Substitutions in a nanobody directed at a Brucella DUF982 domain-containing protein

The starting design was a 121-residue nanobody modeled against a helical face and adjoining loop of a DUF982 domain-containing protein from Brucella. All structures and binding effects were computed, and none was tested experimentally.

Target sequence: MSWGHPLKIHFESGPRIIRSSAGAAQCLLTVWPEDALDEDYRLALHACLNDIEGQPNDARSSFVAAAKSAGLLTTTLGQS

Starting design: QVQLVESGGGSVQAGGSLRLSCAASGVTVSDNVMGWFRQAPGKQREFVAAIFGSGGTTYYADSVKGRFTITRDNAKNTMYLQMDSLKPEDTAVYYCNAKDLSGRDRVKNYWGQGTQVTVSS

Co-folded model of the target and the binder:
């Protein structure tokens, strides 16, 4: 399911545009910093996987929280 | 205590196939987000594939889609990676990973010790 408002997330490997729970789950599973596997990460991964399986969820907002907690969310300055 | 033990690695010519296994103890493969990662010399570890949920939903890195297949056998508590159409770029140590999302704090993130896959041109 496509999110109406894509997110730009800044990983060490470079920026990524996230348009869906599938894209978010891929980031959570592939490039997420291992020192940021906190409670926000857990909720985000759970929510994104639920969305992929068609279950009730808050995937986008949970992913935003996880990205903020990991210092990966930025808009203009590239800072967290 | 959690153990993830990979096996099935080896050397193969380009275009060949291998099947990796990850035998788990201390965790239940159907209750975890199970995955395969790989690390080539001098490179960061990268995601290969994951399997999760009661229906066994799968997810693949773009570089392996259509060539690799992740499965699990819940009765044997084992996850597999079937690797077909292998390329020299697939050469790496392959790691089994389990993420347990059931806690209230950090994700419990478990790794195996790895199995070497070498693909010759």
């Amino acid at each position: 399911m496509s999110w109406g408002h894509p997110l730009k997330i800044h990983f060490e490997s470079g920026p990524r545009i996230i348009r869906s729970s599938a894209g978010a789950a891929q980031c959570l599973l592939t490039v997420w910093p291992e020192d940021a596997l906190d409670e926000d990460y857990r909720l985000a991964l759970h929510a994104c996987l639920n969305d992929i399986e068609g279950q009730p969820n808050d995937a986008r907002s949970s992913f935003v929280a996880a990205a903020k907690s990991a210092g990966l969310l930025t808009t203009t300055l590239g800072q967290s | 205590q959690v153990q993830l033990v990979e096996s099935g690695g080896g050397s193969v010519q380009a275009g060949g196939s291998l099947r990796l296994s990850c035998a788990a103890s201390g965790v239940t493969v159907s209750d975890n987000v199970m995955g395969w990662f790989r690390q080539a010399p001098g490179k960061q570890r990268e995601f290969v594939a994951a399997i999760f949920g009661s229906g066994g939903t799968t997810y693949y890195a773009d570089s392996v889609k259509g060539r690799f297949t992740i499965t699990r056998d819940n009765a044997k508590n084992t996850m597999y990676l079937q690797m077909d159409s292998l390329k020299p770029e697939d050469t790496a140590v392959y790691y089994c990973n389990a993420k347990d999302l059931s806690g209230r704090d950090r994700v419990k993130n478990y790794w195996g010790q790895g199995t070497q896959v070498t693909v010759s041109s």

Numbering is sequential along each chain, not by an antibody scheme. Binder framework residues F37 and F47 rested on target L29. In CDR2, F52 lay against target L49, I52 and E53, and Y59 against target A22 and Q26. CDR3 covered target L37 to H46, with backbone hydrogen bonds to target R42. Each candidate was compared with the parent, the best design up to that point.

Substituting L to Q at position 101 and D to Y at position 105 made predicted binding weaker. Binder L101 had contacted target R42, L45 and H46, whereas Q101 kept only L45. The backbone hydrogen bond at binder position 105 moved from target R42 to E39. A polar amide may suit this patch less than leucine, but the substitutions were not separated.

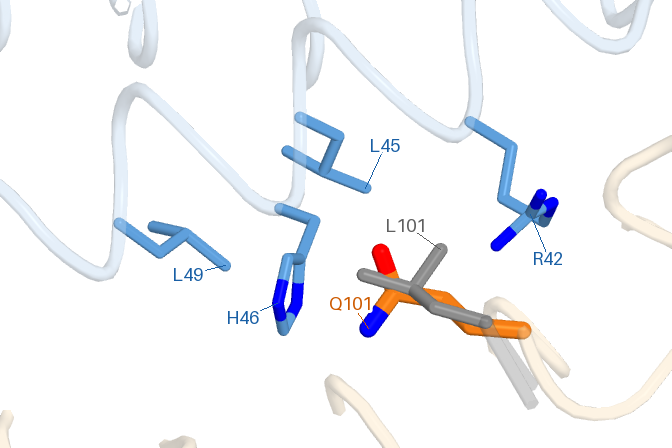
L to Q at position 101 beside target R42, L45, H46 and L49, with the old side chain gray, the new one orange and target residues blue. Throughout, dashed lines are the polar contacts of just the one model drawn; some don't hold up in repeat predictions, and the text doesn't count them.

With F to L at position 52, the computed affinity fell. The smaller side chain kept target L49 but no longer reached I52 or E53, and several CDR3 contacts also disappeared. Leucine may have filled this hydrophobic site less well.

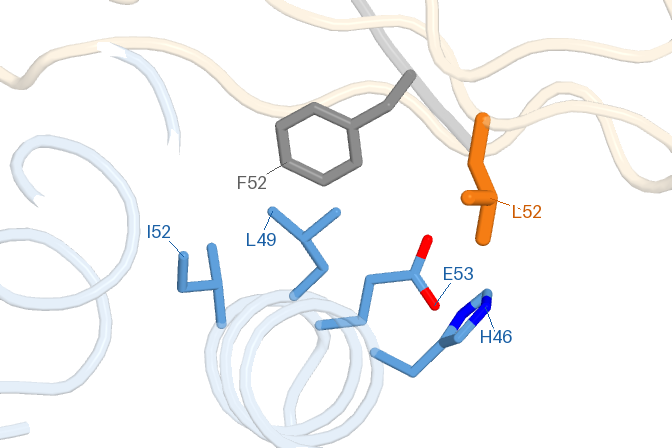
F to L at position 52, with target H46, L49, I52 and E53.

Modeling suggested that, upon substituting F to I at position 52 and R to Y at position 106, the binder lost much of its affinity. Binder F52 had covered the helix at target L49, and binder R106 the loop at target E34, L37 and D38. The candidate had no reliable modeled pose, so neither its contacts nor the responsible substitution could be identified.

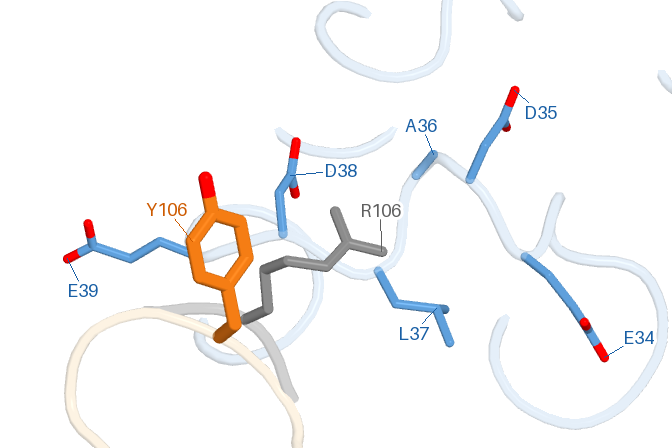
R to Y at position 106, with target E34 through E39.

Introducing N to A at position 32 and V to A at position 107 was expected to leave binding about the same. Binder position 32 had no persistent target contact either way. Like valine, A107 formed a backbone hydrogen bond with target L37 and lay against Y41 and R42, suggesting that a smaller side chain sufficed. The parent was kept.

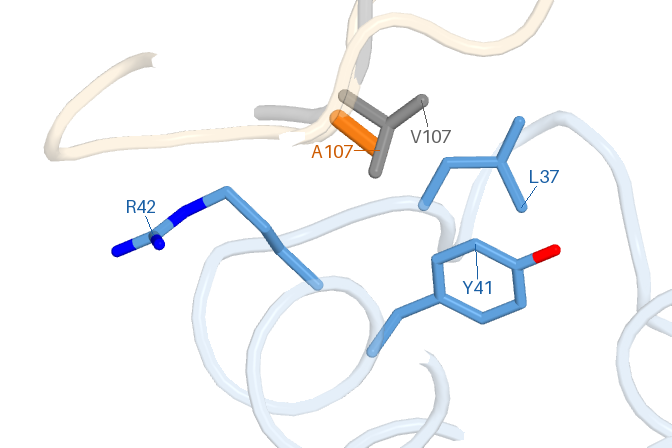
V to A at position 107, with target L37, Y41 and R42.

R to N at position 106 probably made little difference to binding and was not adopted. Asparagine stayed against target L37 and D38 and hydrogen-bonded to the backbone of target E39 instead of E34. Positive charge therefore seemed dispensable here, despite the acidic surroundings.

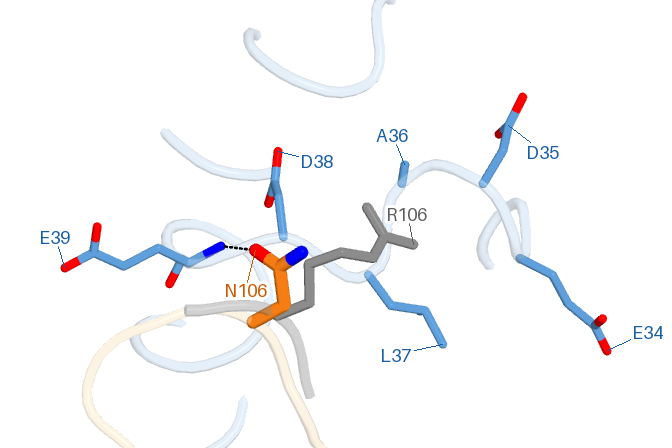
R to N at position 106, with target E34 through E39.

Predicted binding after R to T at position 104 was about the same, and the parent remained. Binder R104 had hydrogen-bonded to target R42 through its backbone, while threonine only grazed target E39 and R42. That bond appeared to contribute little.

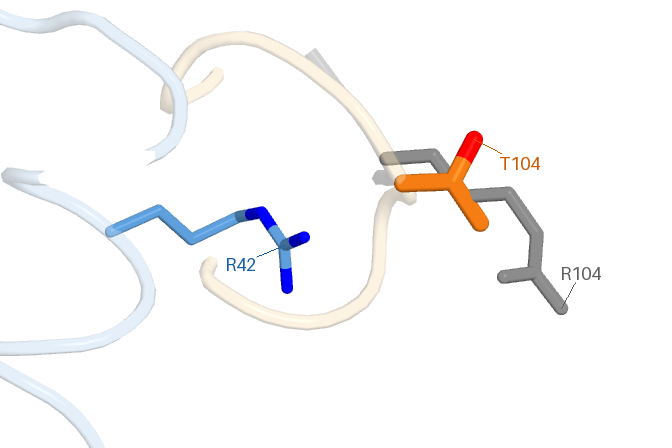
R to T at position 104, with target R42.

Substituting R to G at position 104 and N to S at position 109 made modeled binding weaker. Binder positions 104 and 105 lost their backbone bonds to target R42, and S109 scarcely reached target L37, on which asparagine had rested. Glycine may have loosened the loop, although serine could also have been responsible.

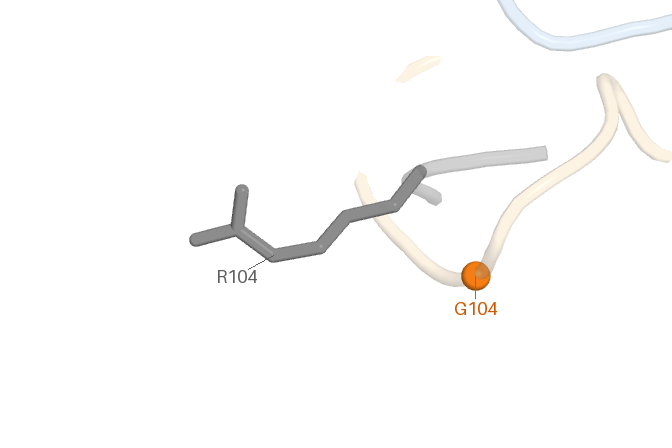
R to G at position 104, with the old binder overlaid on the new pose and no target residue near enough to draw.

With G to F at position 55 and D to G at position 105, the predicted affinity rose, and this candidate became the parent. Binder position 55, previously without a lasting contact, now lay against target E53 and hydrogen-bonded to it through the backbone. Binder G105 kept the backbone bond to target R42, while L101 gained one and R104 lost its own. Both the added aromatic surface and the removal of an acid near target E39 could have helped.

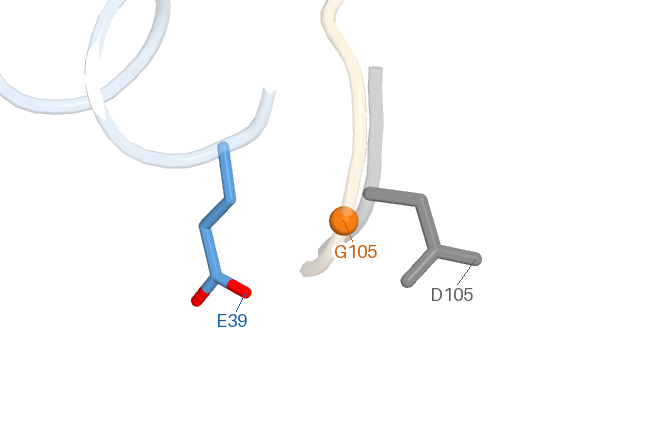
D to G at position 105, with target E39.

Modeling suggested that, upon substituting G to N at position 53 and S to D at position 54, the binder lost affinity. Binder N53 formed a hydrogen bond to target E53, which glycine had only brushed. Binder D54, however, lost serine's backbone bond to that glutamate and made no stable contact, possibly because the two acids repelled each other.

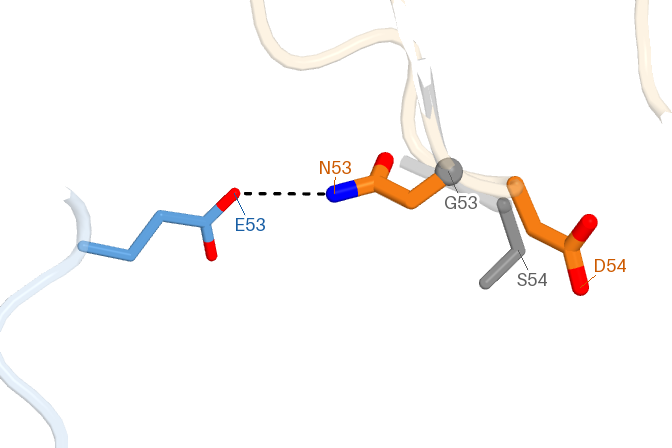
G to N at position 53 and S to D at position 54 near target E53, with the old binder overlaid on the new pose.

Introducing G to N at position 103 and R to K at position 106 was expected to leave binding essentially unchanged, so neither was kept. Binder N103 preserved the backbone bond to target R42, an interaction that needs no particular side chain. Binder K106 only skimmed the loop where arginine had met target D38, and the salt bridge between binder R45 and target E34 disappeared.

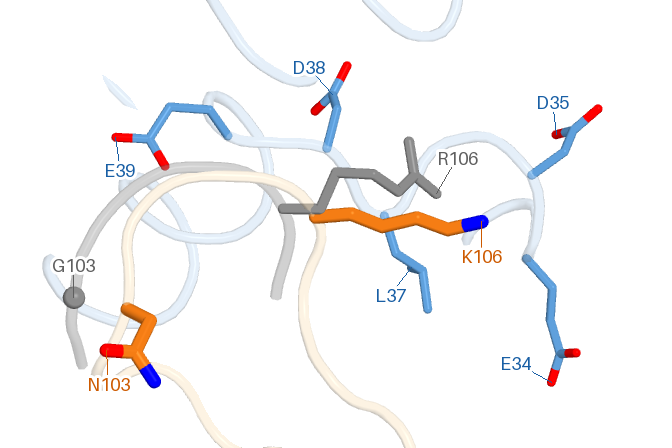
R to K at position 106 and G to N at position 103, with target E34, D35, L37, D38 and E39.

K to Y at position 99 probably impaired binding. Lysine had made marginal contact with target Y41 and L45, whereas tyrosine pressed against target L29 and Y41. The bulky ring may have displaced CDR3, since the backbone bonds to target R42 rearranged and binder V107 no longer packed against target L37.

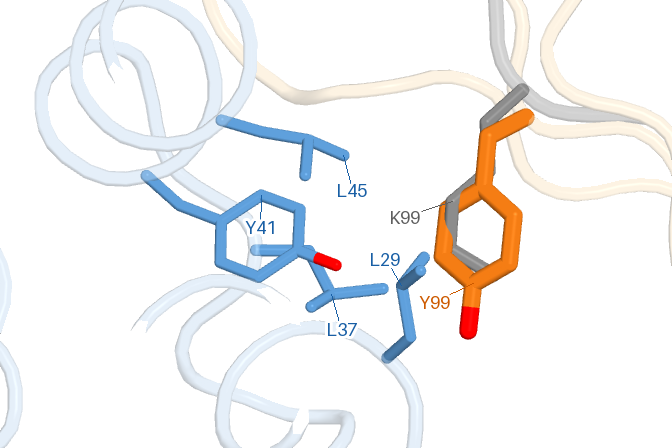
K to Y at position 99, with target L29, L37, Y41 and L45.

Computed binding after Y to P at position 59 and N to R at position 109 was weaker. Proline gave up tyrosine's hydrogen bond and packing with target Q26. Binder R109 lay more closely on target L37 and formed a salt bridge with target E34, but binder R45 lost its own bridge to that residue. The new ion pair may thus have merely replaced an existing one.

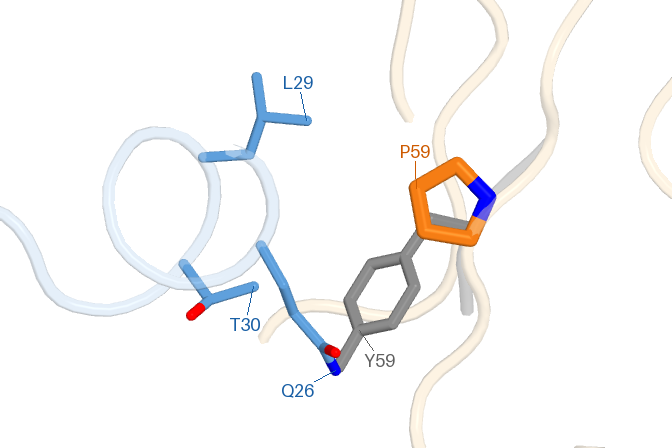
Y to P at position 59, with target Q26, L29 and T30.

F to M at position 52 made predicted binding stronger and was carried forward. Phenylalanine had contacted target L49 and I52, whereas methionine spanned target L29 and L49. Binder S54 also gained a hydrogen bond to target E53. The flexible, unbranched chain apparently fitted between the leucines in a way that neither the ring nor the shorter, branched leucine had.

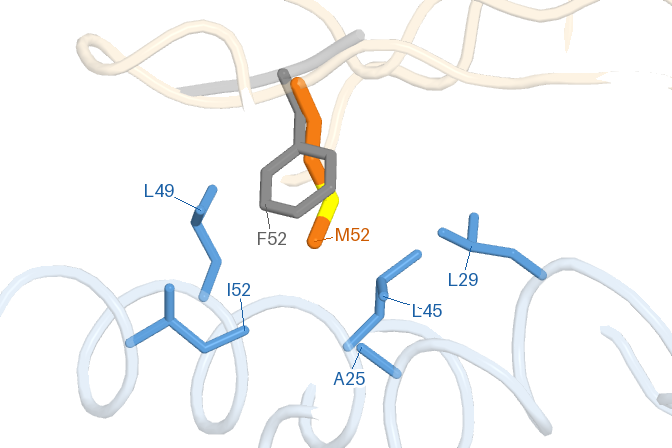
F to M at position 52, with target A25, L29, L45, L49 and I52.

With R to P at position 104, the modeled affinity rose, giving a new parent. Both residues made only slight contact with target R42. Binder Y59 gained a hydrogen bond to the backbone of target A22, while binder G103 lost its bond to target R42. These contacts did not clearly explain the gain, but proline may have stiffened the loop, as threonine and glycine would not.

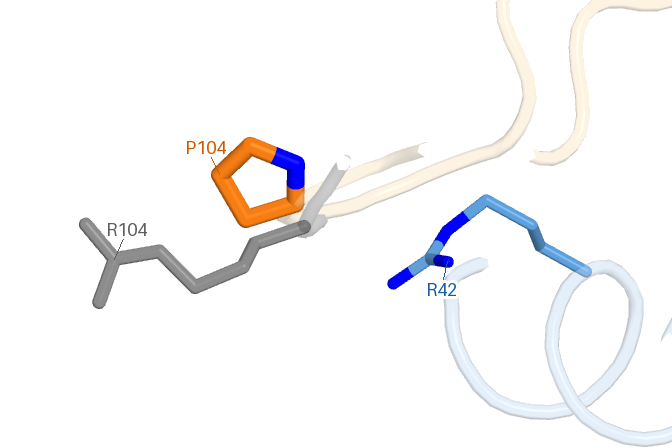
R to P at position 104, with target R42.

Modeling suggested that, upon substituting D to T at position 31, the binder roughly retained its affinity. Neither residue at this CDR1 position engaged the target consistently, and the parent was kept.

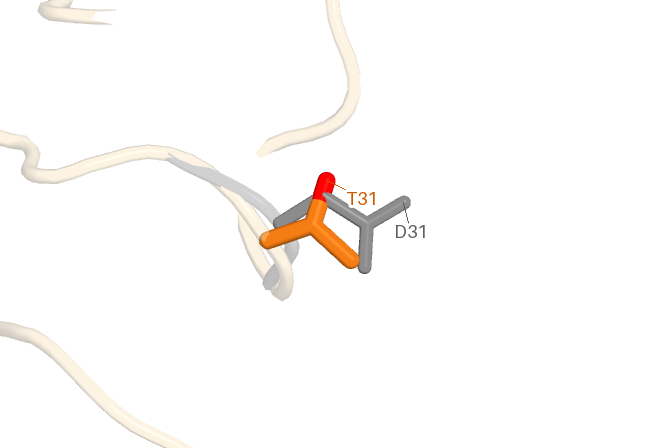
D to T at position 31, with no target residue near enough to draw.

Introducing N to W at position 109 was expected to weaken binding. Tryptophan rested on target L37, which asparagine only grazed in this parent. However, binder K99 lost contact with target Y41, and binder Y59 lost its bond to target A22, suggesting that the large ring shifted the pose.

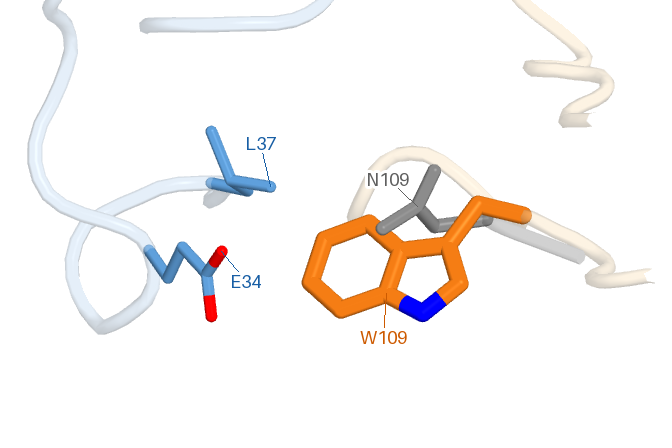
N to W at position 109, with target E34 and L37.

M to F at position 52 with G to D at position 105 probably impaired binding. Phenylalanine exchanged target L29 for I52, and binder S54 lost a hydrogen bond to target E53. Binder D105 kept the backbone bond to target R42 but brought negative charge close to target E39. Poorer packing and repulsion may both have contributed.

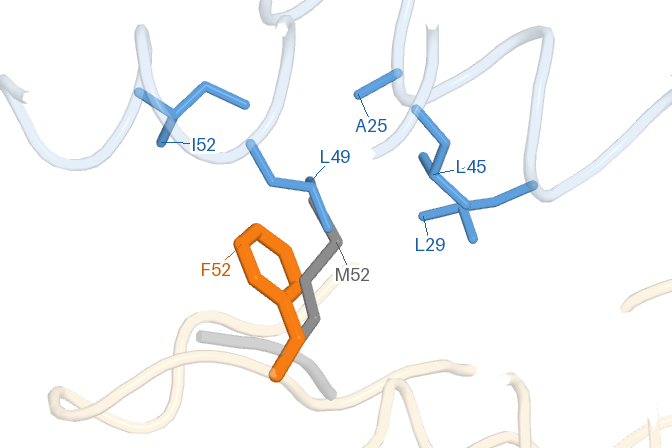
M to F at position 52, with target A25, L29, L45, L49 and I52.

The best design overall carried F to M at position 52, G to F at position 55, R to P at position 104 and D to G at position 105. It had a confidently modeled interface and was predicted to bind far better than the starting design.

Final design: QVQLVESGGGSVQAGGSLRLSCAASGVTVSDNVMGWFRQAPGKQREFVAAIMGSFGTTYYADSVKGRFTITRDNAKNTMYLQMDSLKPEDTAVYYCNAKDLSGPGRVKNYWGQGTQVTVSS

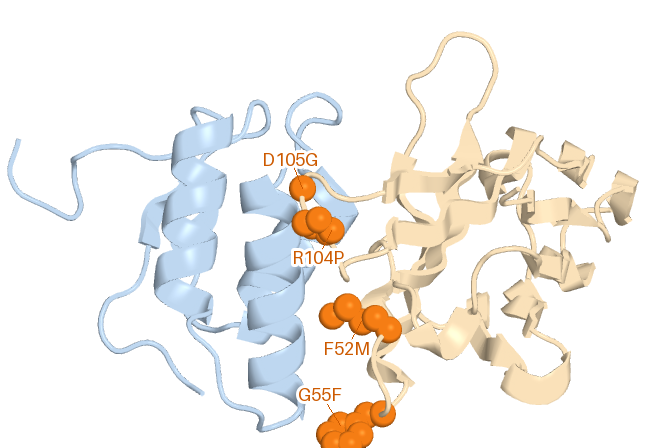
The final complex, with the target pale blue, the binder pale orange and side chains that differ from the start as orange spheres.

The predictions favored hydrophobic coverage of the target helices, with a flexible methionine at binder position 52 between target L29 and L49. Binder F47 on target L29 and T30, Y59 along target A22 to L29, and L101 on target R42, L45 and H46 completed this surface. Binder S54 and F55 held target E53, and binder R45 paired with target E34. CDR3 gripped target R42 largely through its backbone, with proline favored at position 104 and glycine at 105, although the glycine and F55 were only assessed together. Binder positions 106 and 107 covered target L37 to R42 and tolerated smaller side chains. The predictions disfavored leucine at binder position 52 and bulky aromatics at 99 and 109. Less certainly, because these came in pairs, they argued against replacing binder Y59 or L101 and against acids at binder positions 54 and 105, near target E53 and E39.